Designing a minibinder against very short patch repair endonuclease

Very short patch repair endonuclease is a bacterial enzyme that nicks DNA at T:G mismatches so they can be repaired. The site in this design run combined aromatic side chains on helices with loops rich in lysine and arginine.

Target sequence: MADKITPSQRSYNMSRIRSKDTKPEMTVRKWLHSQGLRFRLHRGDLPGKPDIVLPRYRTVILVHGCFWHAHEGQPCFKLPASRTEWWQQKLGRNKARDWQQQRALELQGWQVLVVWECELKPIRRESTFERLWNELNYSSLRIAG

Starting binder, 63 residues: MSIIEALEDIMERLADIYEYVESKYDKSPPGSEEAERLTEILDELENLMDEVNELTIEVEDLE

A model of the two together, with the target as the first chain:
């Protein structure tokens, strides 16, 4: 119907899943649009209702917040000092859920690309988009072969 | 109290709120409007936690 925000699209966005429209996710979606890449949002028929799906490239893009998805070993993530065991268990369950989603998607033949919030900061953004472009083209070559 | 200590205190309070809302979600009828609204609140709490974590790291980098 429309590729831009209209009154009816704004209402639709607010009624179901629009709480997941984070600034990092919107940044990736704007880039995809600027490159003419067709995508679909929040496919309910796929494991975990992934953020962004590109059927032509058999690719799913997952946009992860660095704390909630525990971007461990990176300067963008800090395990809280208070209630440490609670956080270890909560974030551990999140990581297990992320792994299960990624594995399930891969078993259905999808390439899974993870984009972290920190990778979308202005200083890193261009490099991240170059990586995404390369991964999408590589996926296209594999499908053709 | 330092800025870092204050941000960690906020994260602890967010965890308390998250547990409370999660408990209400777990008791709500599956697929209900209540469950959907609680999911939206949980999603927003997750976003807030990501933002507090980012602020904490930014403050530490200034030190």
């Amino acid at each position: 119907m429309a590729d831009k925000i209209t009154p009816s699209q704004r209402s639709y966005n607010m009624s179901r899943i629009r709480s997941k429209d984070t600034k990092p996710e919107m940044t990736v979606r704007k880039w995809l649009h600027s490159q003419g890449l067709r995508f679909r949002l929040h496919r309910g028929d796929l494991p975990g209702k992934p953020d962004i799906v590109l059927p032509r490239y058999r690719t799913v893009i997952l946009v992860h917040g660095c704390f909630w998805h525990a971007h461990e070993g990176q300067p963008c993530f800090k395990l809280p000092a208070s209630r440490t065991e609670w956080w270890q268990q909560k974030l551990g369950r999140n990581k297990a859920r992320d792994w299960q989603q990624q594995r399930a998607l891969e078993l259905q033949g999808w390439q899974v690309l993870v984009v972290w919030e920190c990778e979308l900061k202005p200083i890193r953004r261009e490099s991240t988009f170059e990586r995404l472009w390369n991964e999408l083209n590589y996926s296209s070559l594999r499908i053709a072969g | 109290m330092s800025i870092i200590e204050a941000l960690e205190d906020i994260m602890e309070r967010l965890a308390d709120i998250y547990e409370y809302v999660e408990s209400k979600y777990d008791k709500s009828p599956p697929g209900s409007e209540e469950a959907e609204r609680l999911t939206e609140i949980l999603d927003e709490l997750e976003n807030l936690m990501d933002e507090v974590n980012e602020l904490t790291i930014e403050v530490e980098d200034l030190e």

All structures and shifts in binding described here were computed, and none was checked by experiment.

The binder began with two helices against the site. The first faced the target's Arg83, Trp86, Trp87 and Lys90, while the second ran past the target's Phe67, Trp68 and the loop from Cys76 to Lys78. Each candidate was made from the best design so far, called the template.

The first candidate changed Glu36 to Lys and Ile57 to Met, and predicted binding was much weaker. Position 36 had no stable contact either way. Ile57 had rested against the target's Cys76 and Phe77, whereas methionine kept only Cys76 and the binder shifted, suggesting a poorer fit at this loop.

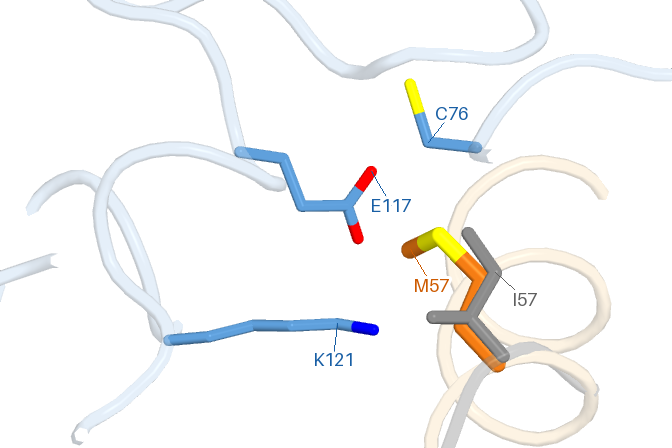
Ile57 to Met near the target's Cys76, Glu117 and Lys121, with the old side chain gray, the new one orange and target residues blue. The close-ups each come from a single predicted structure, whose polar contacts are dashed; the text follows the consensus of the predictions, so the two can differ.

Changing Glu40 to Ala and Asp50 to Asn left predicted binding essentially unchanged. Asparagine preserved the hydrogen bonds to the backbone of the target's Phe67 and Trp68 while removing a negative charge near its Glu117. Alanine gave up contact with the target's Ser19. These effects may have been small or may have cancelled.

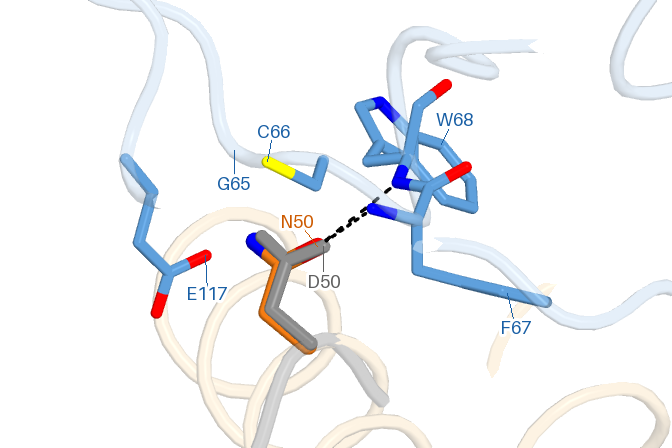
Asp50 to Asn beside the target's Phe67, Trp68 and Glu117.

With Ala15 to Ser alone, the modelled interface deteriorated. This first-helix residue still lay against the target's Trp86 and Trp87, and it added a hydrogen bond to the target's Arg83, so the contacts did not explain the loss.

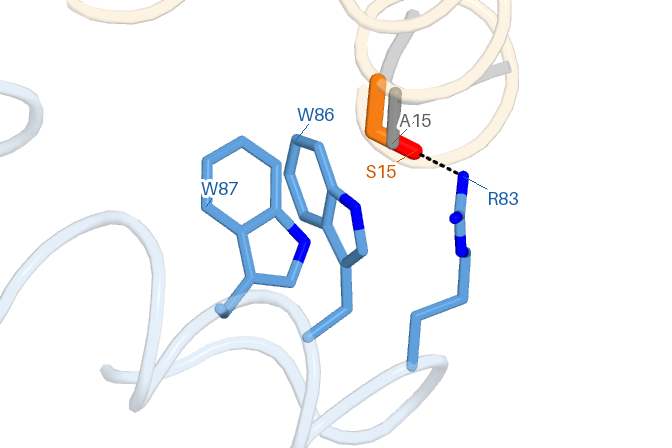
Ala15 to Ser among the target's Arg83, Trp86 and Trp87.

Next came Glu12 to His and Asp43 to Glu, and predicted binding was stronger. Histidine stayed by the target's Ser82 and Arg83 but also reached Trp87, with the packing and hydrogen bonding a polar ring can offer. The binder shifted, bringing its Glu8 onto the target's Pro80 and Ala81. Position 43 made little contact before or after, so histidine seemed the likelier cause, though it was not tested alone. This candidate became the template.

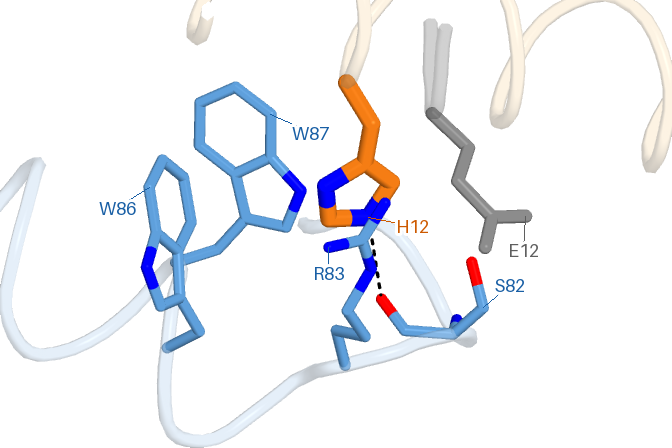
Glu12 to His beside the target's Ser82, Arg83 and Trp87.

Pairing Ala15 to Ser with Asn53 to His left predicted binding about level. Serine again bonded to the target's Arg83. On the second helix, histidine added packing against the target's Phe77 but lost asparagine's hydrogen bond to the Cys76 backbone, and the binder's Glu8 lost contacts too.

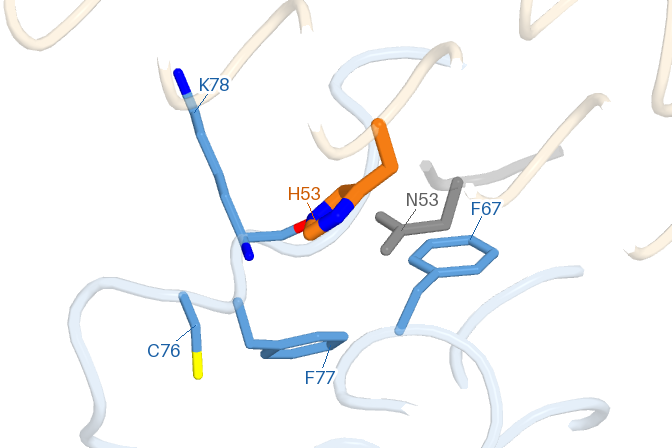
Asn53 to His near the target's Phe67, Cys76, Phe77 and Lys78.

When Asn47 to Glu accompanied Asn53 to His, the modelled interface deteriorated sharply. Position 47 only grazed the target in either form, and His53 kept the backbone bonds while adding packing. Elsewhere, the binder's His12 lost hydrogen bonds to the target's Ser82 and Trp87, which may account for part of the drop.

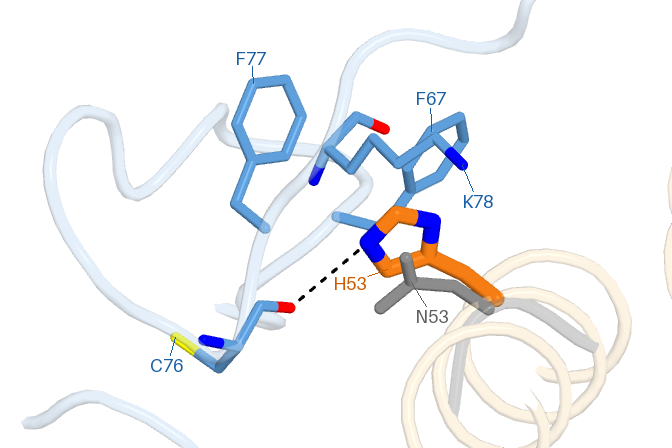
Asn53 to His by the target's Phe67 and Phe77, with the old binder laid onto the new pose.

Changing Met11 to Ile and Met49 to Arg greatly reduced predicted binding. The methionines had between them covered the target's Phe67, Trp68 and Trp87, and the new binder could not be placed reliably. Flexible, greasy chains plausibly fit these rings better than a branched or charged one, but either change could have been responsible.

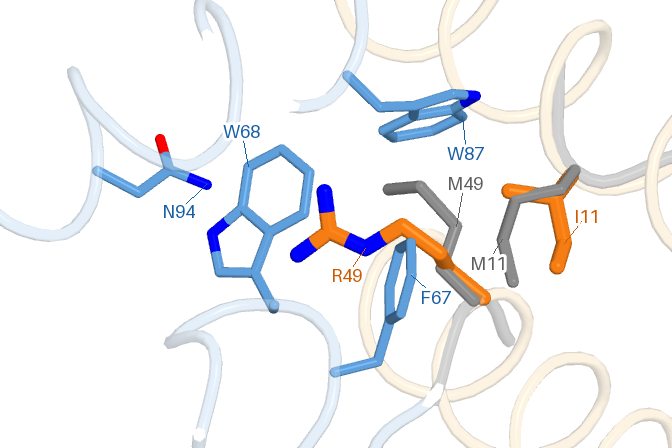
Met11 to Ile and Met49 to Arg, laid onto the earlier pose by the target's Phe67, Trp68 and Trp87.

A candidate combining Glu8 to Tyr, Asp50 to Ser and Asn53 to His had weaker predicted binding. Tyrosine lay along the target's Pro80 to Ser82 but lacked glutamate's hydrogen bonds to Ser82. Serine bonded to the target's Glu117 instead of the Phe67 and Trp68 backbone. His53 added packing, while the binder's His12 again lost hydrogen bonds.

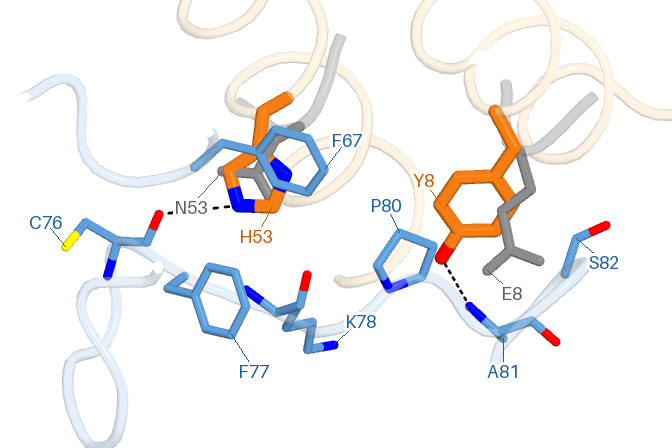
Glu8 to Tyr and Asn53 to His with the target's Phe67, Phe77, Pro80 and Ser82.

Ala15 to Ser, Lys27 to Ala and Asn53 to His together made no real difference to predicted binding. Ser15 and His53 reached the target's Arg83 and Phe77 as in their earlier pairing, and position 27 had no lasting contact with either side chain.

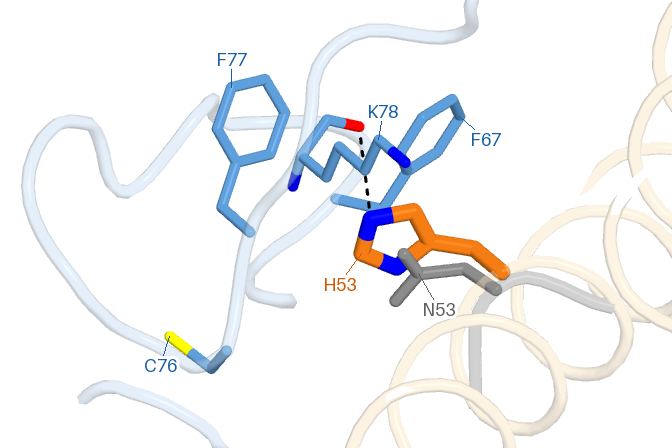
Asn53 to His near the target's Phe77 and Lys78, with the old binder laid onto the new pose.

With Asp50 to Ala, Ile57 to Val and Glu60 to Ala, predicted binding held steady. The binder gave up backbone bonds to the target's Phe67 and Trp68, packing against Phe77 and a salt bridge to Lys78. Less repulsion from the target's Glu117, or new first-helix contacts, may have compensated.

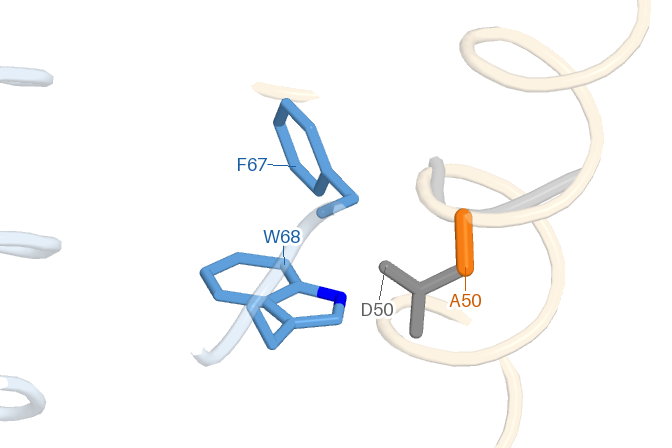
Asp50 to Ala by the target's Phe67 and Trp68, with the old binder laid onto the new pose.

Asn53 to His with Ile57 to Val reduced predicted binding. Histidine gained packing, but the shorter valine only brushed the target's Pro75 and Cys76, and the binder's Met49 came away from the target's Phe67. The lost nonpolar contact may have outweighed the gain.

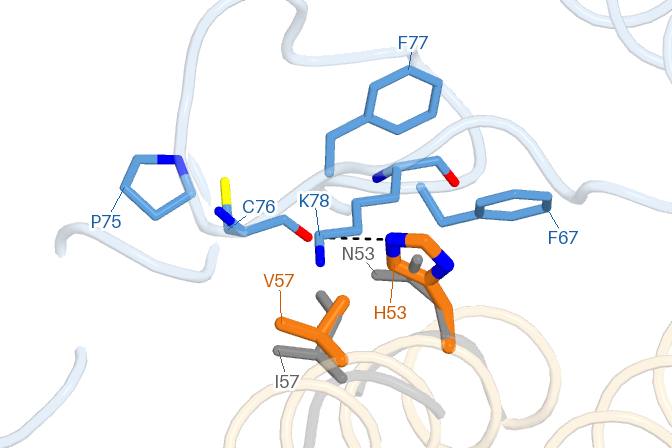
Asn53 to His and Ile57 to Val with the target's Phe67 and Pro75 to Lys78.

The next candidate carried Ala15 to Ser, Asp16 to Ile and Asn53 to His, and the modelled interface improved. Asp16 had no stable contact in the template, whereas isoleucine lay against the target's Arg83, whose long side chain offers nonpolar surface as well as charge. Ser15 and His53 repeated the contacts of their earlier, neutral pairing, so Ile16 appeared to make the difference in this setting. All three entered the template.

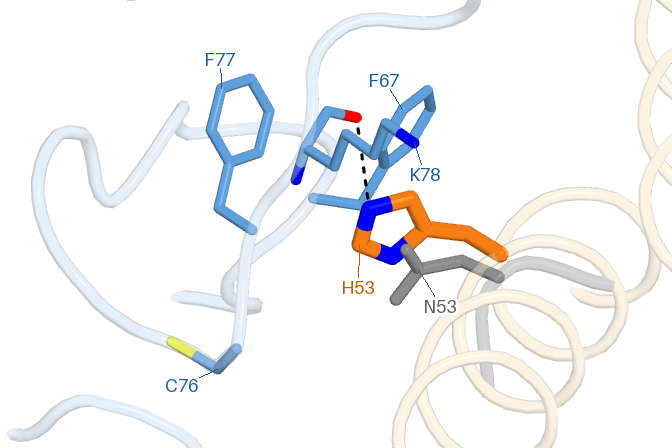
Asn53 to His among the target's Phe67, Phe77 and Lys78, with the old binder laid onto the new pose.

After changing Glu19 to Asp, Tyr25 to Phe and Lys27 to Gln, predicted binding was far weaker. Glu19 had formed a salt bridge with the target's Arg83 and a hydrogen bond with Trp86. Aspartate, one carbon shorter, paired with the target's Lys90 instead, suggesting that reach mattered. Position 25 also lost the target's Tyr12, and position 27 a faint contact with its Gln9, so the cause was not isolated.

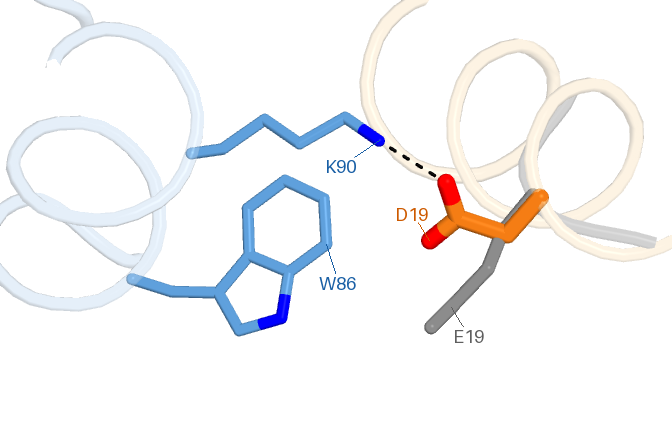
Glu19 to Asp by the target's Trp86 and Lys90, with the old binder laid onto the new pose.

His12 to Tyr and Glu43 to Ser weakened predicted binding. Tyrosine stayed against the target's Arg83 but lost the hydrogen bond to Ser82. In this template Glu43 had lain against the target's Arg18 and bonded to Ser19, and the small serine scarcely reached that loop.

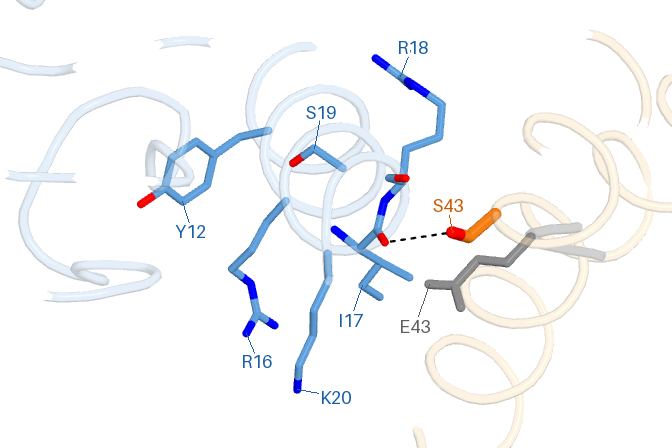
Glu43 to Ser near the target's Ile17, Arg18 and Ser19.

With Glu8 to Lys, Glu19 to Lys and Glu46 to Asp, the modelled interface deteriorated severely, and no dependable binding position emerged. Glu8 had touched the target's Ala81, while Glu19 and Glu46 had formed salt bridges with its Arg83 and Arg18. Lysines facing an already positive surface were a plausible cause, though shortening position 46 may have contributed.

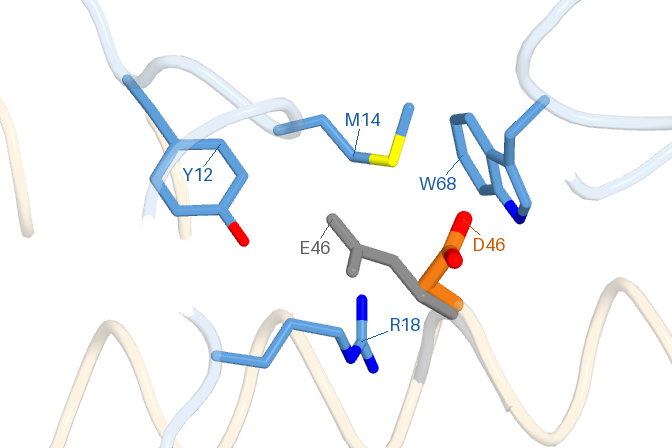
Glu46 to Asp, laid onto the earlier pose near the target's Arg18 and Trp68.

Asp50 to Ala on its own improved predicted binding. Alanine gave up a hydrogen bond to the target's Trp68 and only skimmed that residue and Phe67, while the binder's Met11 regained contact with Phe67. Holding a charge beside these rings may have cost more than the bond returned. Earlier candidates that removed this charge alongside other changes had shown no gain, so the benefit may depend on context. The change was kept.

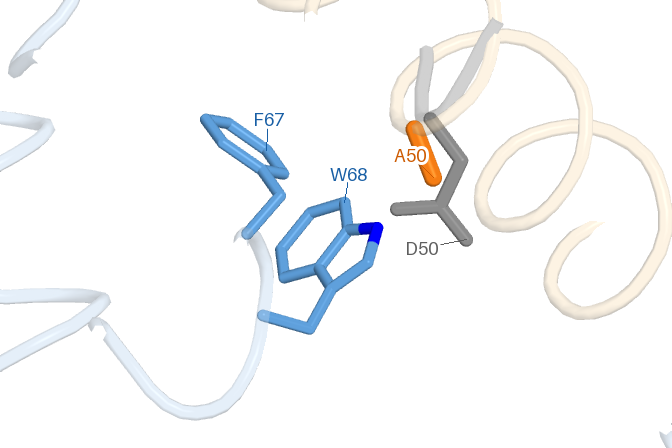
Asp50 to Ala beside the target's Phe67 and Trp68.

That candidate was the best overall, with a confidently modelled interface and much stronger predicted binding than the start. It carried Glu12 to His, Ala15 to Ser, Asp16 to Ile, Asp43 to Glu, Asp50 to Ala and Asn53 to His.

Final binder: MSIIEALEDIMHRLSIIYEYVESKYDKSPPGSEEAERLTEILEELENLMAEVHELTIEVEDLE

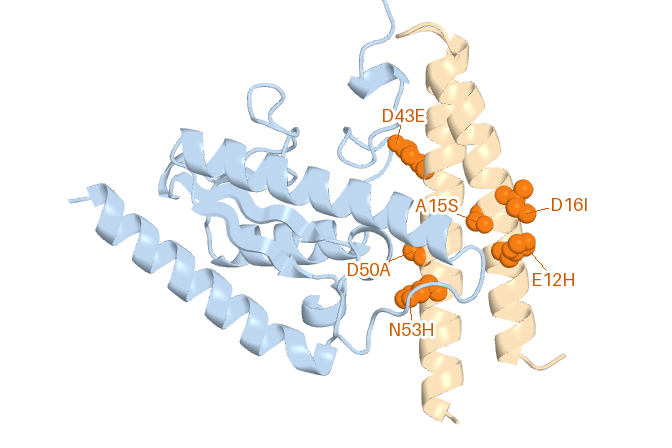
The final complex, with the target pale blue, the binder pale orange and side chains that differ from the start as orange spheres.

The predictions favored a binder that covered the target's Phe67, Trp68, Trp86 and Trp87 with flexible methionines at 11 and 49 and an aromatic Tyr18. Around the target's Ser82 and Arg83, they favored a hydrogen-bonding histidine at 12, a nonpolar isoleucine at 16 and a long, acidic glutamate at 19. On the second helix, the preferred design had glutamates at 43 and 46, a small uncharged alanine at 50 and isoleucine at 57 against the target's Cys76. The binder's Ser15 and His53 were part of a gain only alongside Ile16. The changes to avoid, judging from candidates that carried several at once, were replacing the methionines, shortening the contacting glutamates, swapping out Ile57 and presenting lysines to the positive rim of the site.